The target is a DUF192 domain-containing protein from Bacillaceae.

Target sequence: MDLFVNGRNRNGCTVKIKKYNTFFTRFRGLMFRRQPLENEGIWIIPCNSIHMFFMFISIDVVFIDKNLKVVKVFPKVKPWKVIPPVKGAHSVLELPVGTIEQLQLKSGDNIVLKET

Starting binder sequence: QDYFEGVASGGFALDLDEYKDVVKRNLKKVLPEDEAEEMADIIGKLLKAAKDGKIDEEKREKATTVMTSFMRKLKEALQ

All structures and outcomes below are computed predictions, plausible but untested by experiment.

Q: What does L27R/R60P/A63H/L74F do to the starting binder?

A: Predicted binding is far weaker, and the variant cannot be placed reliably. The original residues all meet target aromatics: L27 meets F23, R60 meets W80, A63 meets F54, and L74 meets F24 and F27. Proline may disrupt the binder's helix 3, but no single replacement can be blamed.

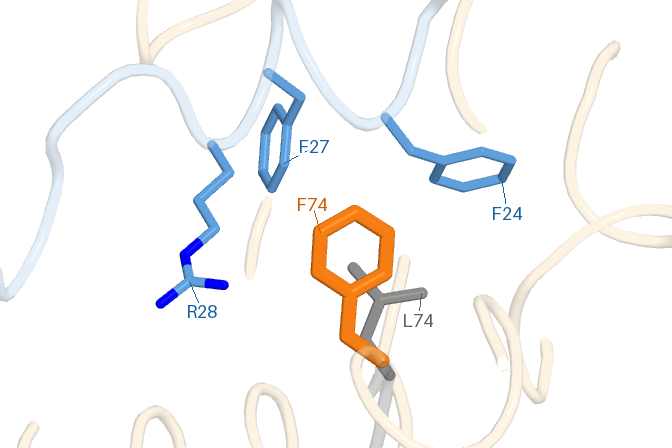
L74F is overlaid on the earlier pose, with the old side chain gray, the new one orange and target F24, F27 and R28 blue. Only one of the repeated predictions is pictured each time, with dashes for its possible hydrogen bonds; the text goes by what most predictions agree on, which may be fewer bonds.

Q: How does Y3Q/M39N/R60Y compare with the starting design?

A: It is a much poorer predicted binder, with no dependable binding position. Originally, binder Y3 grazes target R26, R60 lies against target W80, and M39 in helix 2 covers target F27. A short, polar asparagine probably suits that ring poorly.

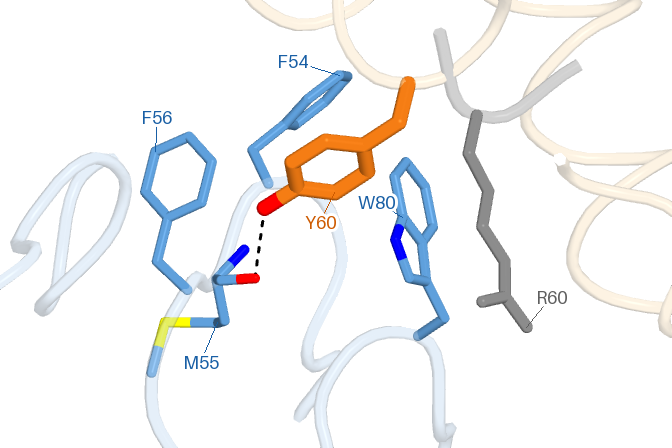
R60Y is shown with target F54, M55, F56 and W80.

Q: What happens with F4V/G11Q/L47A?

A: These replacements are predicted to impair binding. In the binder's opening loop, V4 gains contact with target S49 and P85, and Q11 brushes target N48. However, shortening L47 in helix 2 gives up target H51 and V82, leaving only F53, and binder V30 loses target F24. The losses may outweigh the gains.

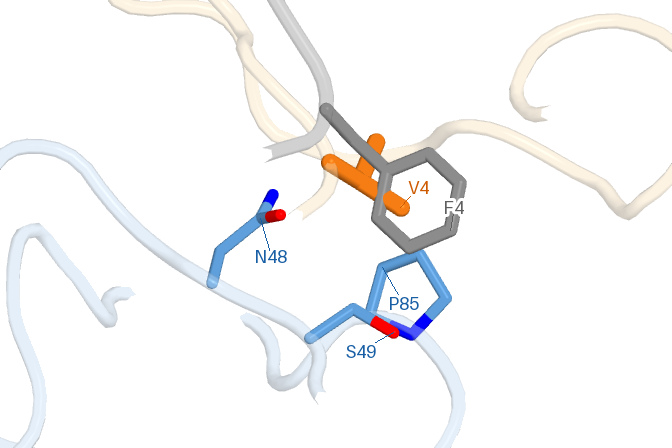
F4V appears beside target N48, S49 and P85.

Q: How does D2Q/F4R/I42F/L78F fare?

A: Predicted affinity is lower, so the starting design stays. Binder F42 fits more closely against target F54, and F78 retains target F24. Binder Q2 makes no lasting contact and R4 only skims target N48. Other contacts come and go, with binder V30 again losing target F24, but they do not clearly explain the result.

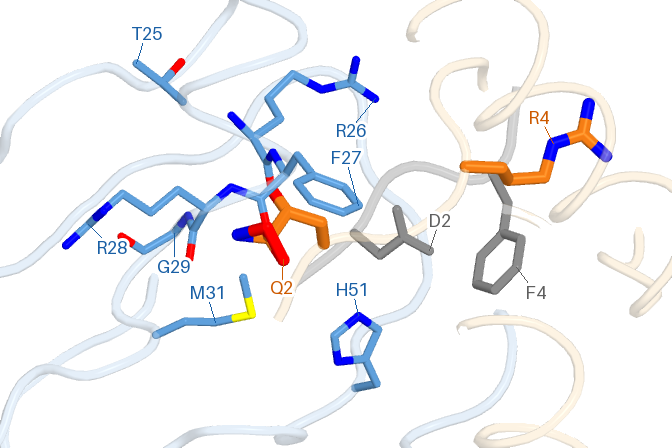
D2Q/F4R is shown with target residues including R26, F27 and H51.

Q: What is the effect of K75D alone?

A: Predicted binding is stronger, making this the best design so far. K75 in the binder's helix 3 has no steady partner, whereas aspartate forms a salt bridge with target R28. Reversing the charge plausibly turns repulsion into attraction. Binder L27 also gains target F27, and binder I43 gains target F54.

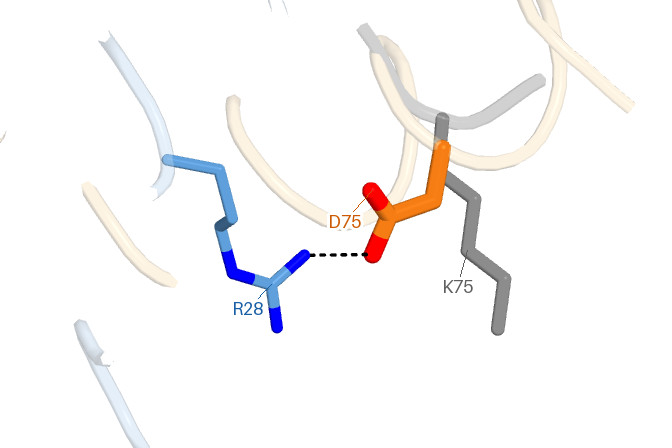
K75D is shown next to target R28.

Q: With D75 carried forward, what does F12M/L14E/L46P/D75E do?

A: It is predicted to be strongly deleterious, and no reliable complex emerges. Beforehand, binder F12 rests on target V82 and P84, L14 grazes target P85, D75 pairs with target R28, and L46 nestles among target F53, F54 and W80. Proline at 46 probably both removes that hydrophobic fit and distorts helix 2.

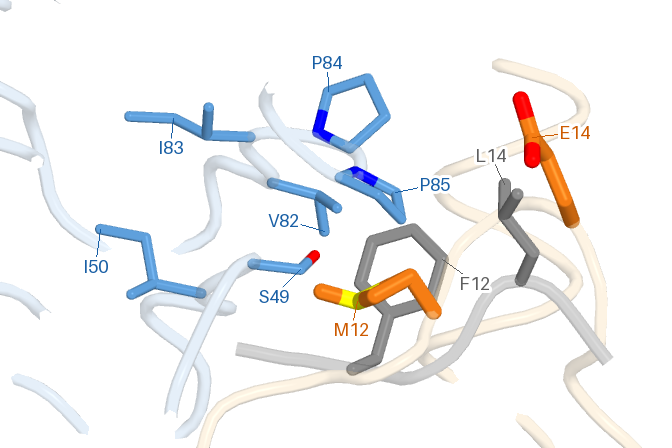
F12M/L14E is overlaid on the earlier pose near target V82, P84 and P85.

Q: How does the design respond to V30N?

A: The replacement is predicted to be neutral and is not kept. Valine in the binder's helix 1 touches target F24, while the polar asparagine has no stable contact. Other contacts rearrange in both directions, so this one appears dispensable here.

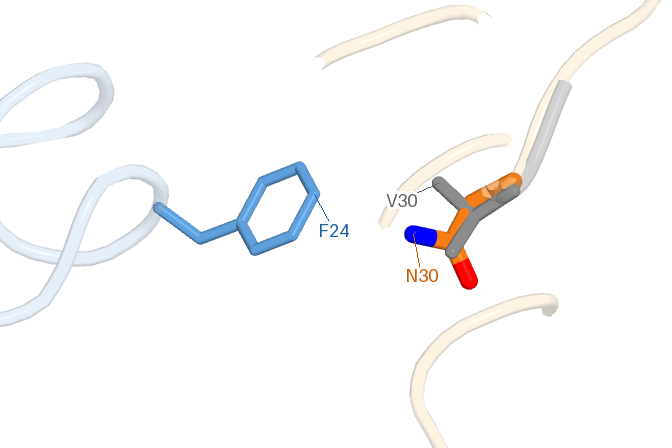
V30N appears with target F24.

Q: What follows from F12Y/I55A/L74Q?

A: Predicted affinity is far lower, and the binder's placement is uncertain. Each replacement alters a hydrophobic contact: binder F12 with target V82 and P84, I55 with target F53, and L74 with target F24 and F27. Smaller or more polar side chains may cover these surfaces less well.

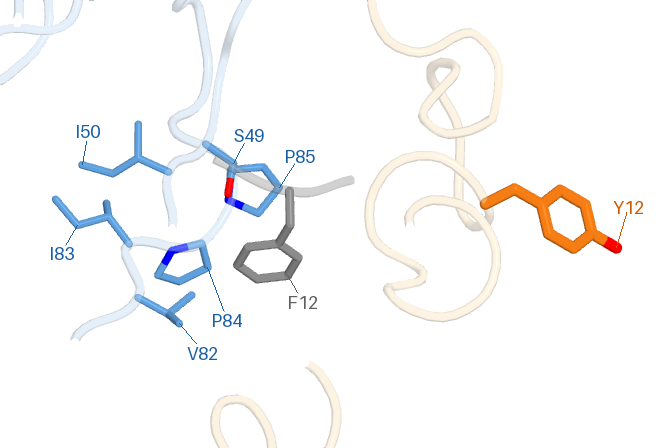
F12Y is overlaid on the earlier pose beside target S49, V82, P84 and P85.

Q: How does E5K/L27F/T64D affect the binder?

A: It becomes a far poorer predicted binder. Binder K5 loses light contacts with target R26 and P46, while the new ring at 27 adds target F24 to its partners. Binder D64 presses against target F54, which binder I43 no longer reaches, and binder L74 loses target F27. Burying a charge against an aromatic ring is a plausible cost.

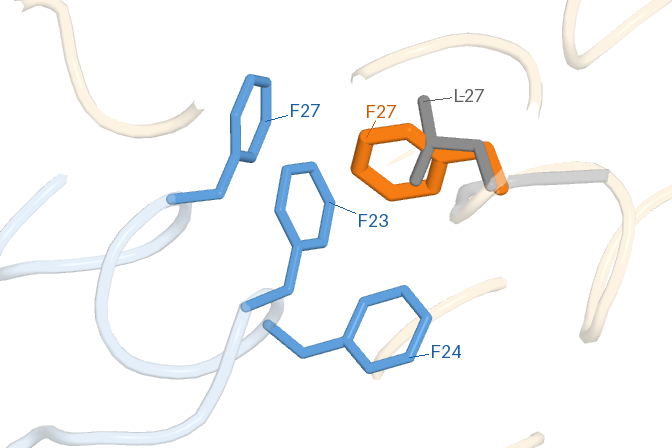
L27F is shown among target F23, F24 and F27.

Q: What about E5G/V7H/L14E in the opening loop?

A: Predicted binding is essentially unchanged, and the variant is set aside. Faint contacts with target R26, P46 and P85 give way to faint ones with P46, N48 and S49, and binder G11 loses its backbone hydrogen bond to target S49. L14E is tolerated here, suggesting it was not the main problem when combined with L46P.

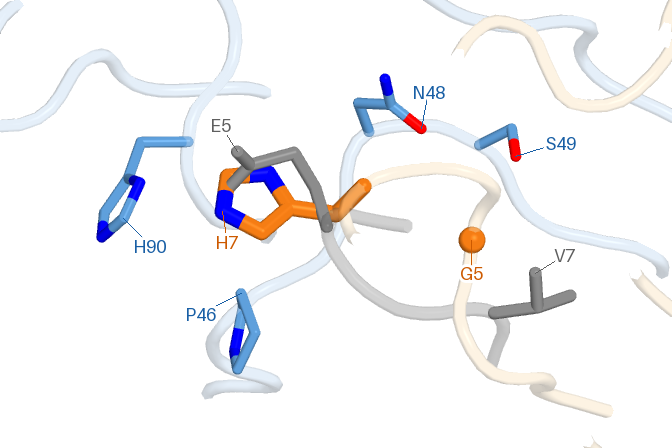
E5G/V7H is shown near target P46, N48 and S49, with the old binder overlaid on the new pose.

Q: What does G10V change?

A: Predicted affinity stays about level, so glycine remains. The binder's backbone at this loop position hydrogen-bonds to target S49 instead of H51, while binder G11 loses its bond to S49. The loop seems able to adopt alternative arrangements.

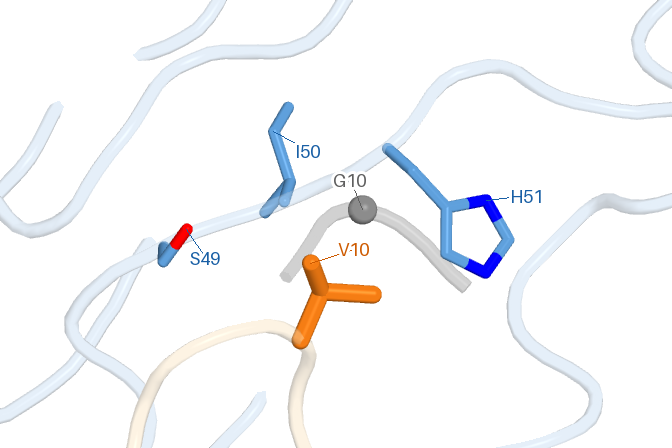
G10V is shown with target S49, I50 and H51, the old binder overlaid on the new pose.

Q: How does A8S/L46R/A50L fare?

A: It is predicted to impair binding severely, leaving no trustworthy pose. In the best design so far, binder A8 meets target R26, while L46 and A50 in helix 2 both meet target F53. Charge at 46 and extra bulk at 50 may fit this aromatic patch badly.

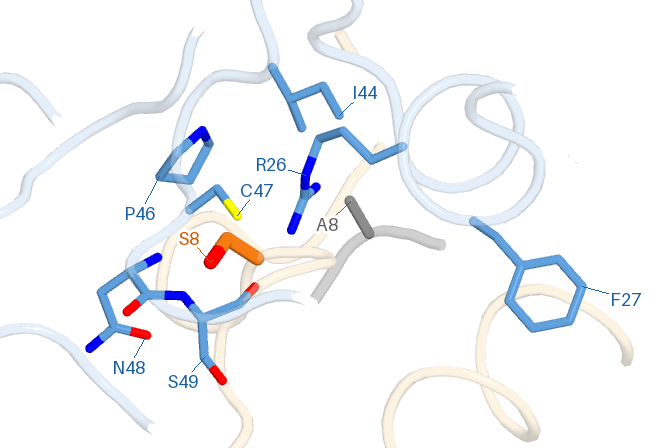
A8S is overlaid on the earlier pose near target R26, F27 and N48.

Q: What is the effect of E5D?

A: It is predicted to be neutral and is not retained. The shorter side chain in the binder's loop loses glancing contacts with target R26 and P46, which presumably contribute little.

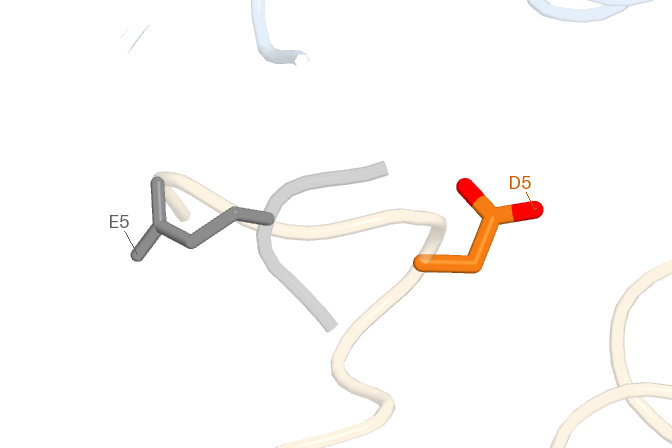
E5D is shown with the old binder overlaid on the new pose and no target residue close enough to draw.

Q: What happens with D2P/Y3F/I43M?

A: This variant is a better predicted binder and becomes the best design so far. Binder F3 gains contact with target N48, while position 2 still has no steady partner. In helix 2, M43 meets target F27 and H51, where isoleucine met F54. The pose shifts, and binder G11 loses its bond to target S49. Methionine's flexible reach may help, though its effect is not isolated.

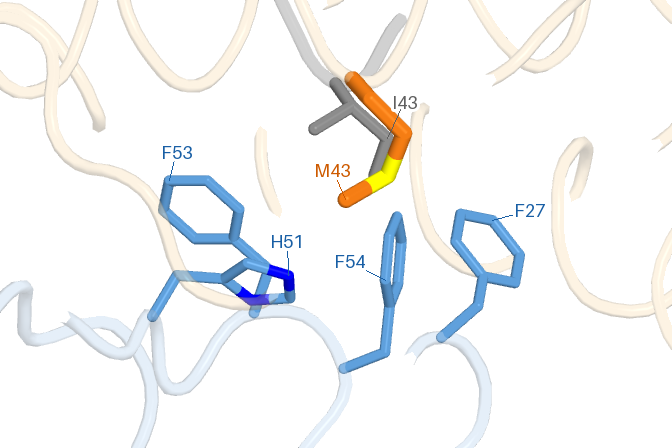
I43M appears with target F27, H51, F53 and F54.

Q: On this background, what does V23L do?

A: Predicted binding is about the same, so valine stays. Leucine in the binder's helix 1 reaches target F23 as well as F27, and binder M71 gains target F27 as the pose moves. Additional contact need not raise predicted affinity.

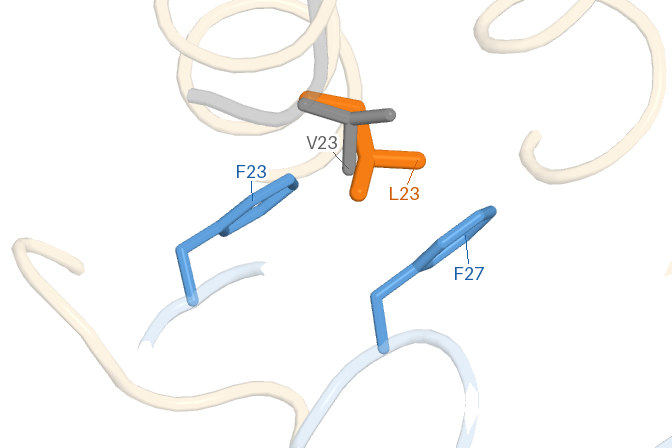
V23L is shown beside target F23 and F27.

Q: How does Q1G/R60K/A63S/T68S compare?

A: It is predicted to be beneficial, and all four replacements are carried forward. In the binder's helix 3, K60 retains target W80, S63 retains target F54, and S68 settles against target F32, which threonine only grazed. Position 1 still lacks a stable contact. The pose shifts, perhaps because smaller side chains at 60 and 68 let the helix seat better.

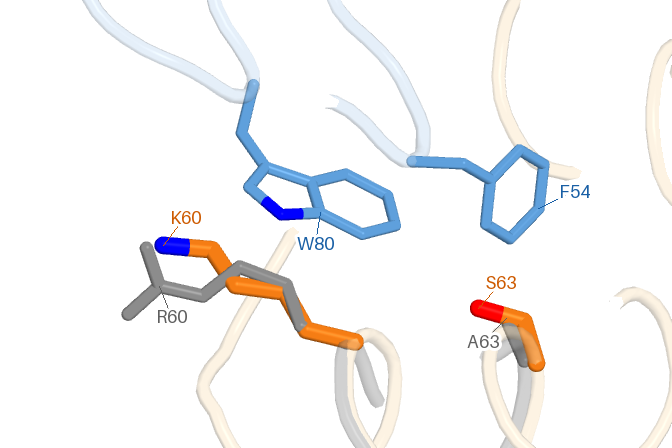
R60K/A63S appears with target F54 and W80.

Q: What follows from A8P/S9K/V23L?

A: Predicted affinity hardly changes, and the variant is not adopted. Binder P8 leaves target R26 and just brushes N48. Binder K9 loses serine's hydrogen bonds to the backbone of target R26 and its contact with target F27. Binder L23 again adds target F23. The contacts do not explain why the loop's losses cost so little.

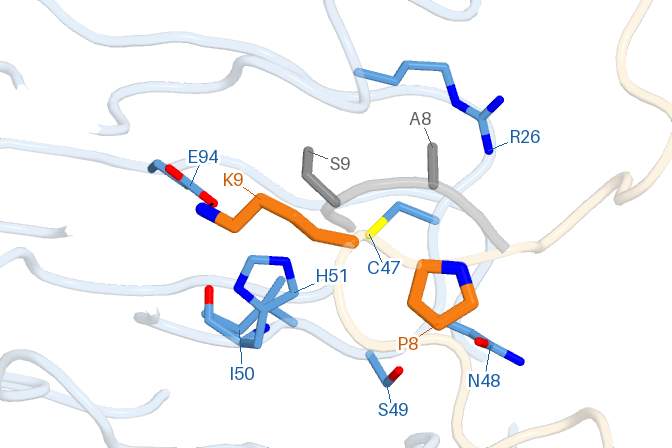
A8P/S9K is shown with target residues including R26, N48 and S49.

The best design overall carries Q1G/D2P/Y3F/I43M/R60K/A63S/T68S/K75D and is a far better predicted binder than the start.

Final binder sequence: GPFFEGVASGGFALDLDEYKDVVKRNLKKVLPEDEAEEMADIMGKLLKAAKDGKIDEEKKEKSTTVMSSFMRKLDEALQ

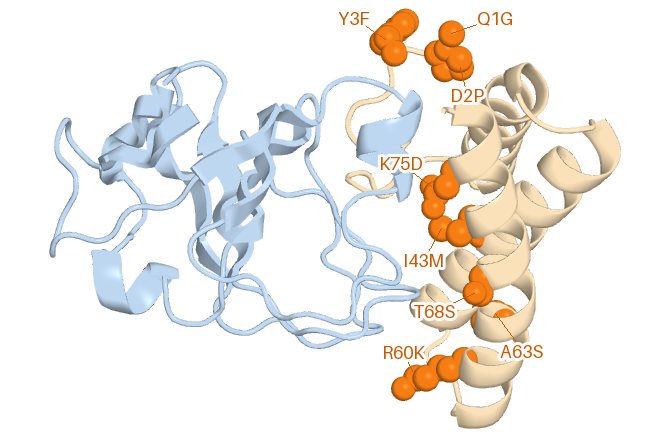
The final complex shows the target in pale blue, the binder in pale orange and side chains that differ from the start as orange spheres.

The predictions favor a binder that covers this target's aromatic residues with mostly aliphatic side chains. Binder V23, L27, M39, M43, L74 and L78 cover the target's F23, F24 and F27 patch. Binder L46, L47, A50 and I55 surround target F53, while binder M67 and M71 meet target F32. Along helix 3, serines at 63 and 68 fit target F54 and F32, and lysine at 60 lies against target W80.

The clearest polar preference is for aspartate at binder position 75, opposite target R28, the only gain traced to a single replacement. The binder's opening loop adds backbone hydrogen bonds to target R26 and S49 and sets its F12 on target V82, P84 and P85, though several of its other positions tolerate change.

The predictions argue against proline within the binder's helices, charged or polar replacements at the hydrophobic positions 27, 39, 46 and 74, a charge at 64, and trimming L47 or I55. These cautions are inferences, since each comes from variants with several replacements at once.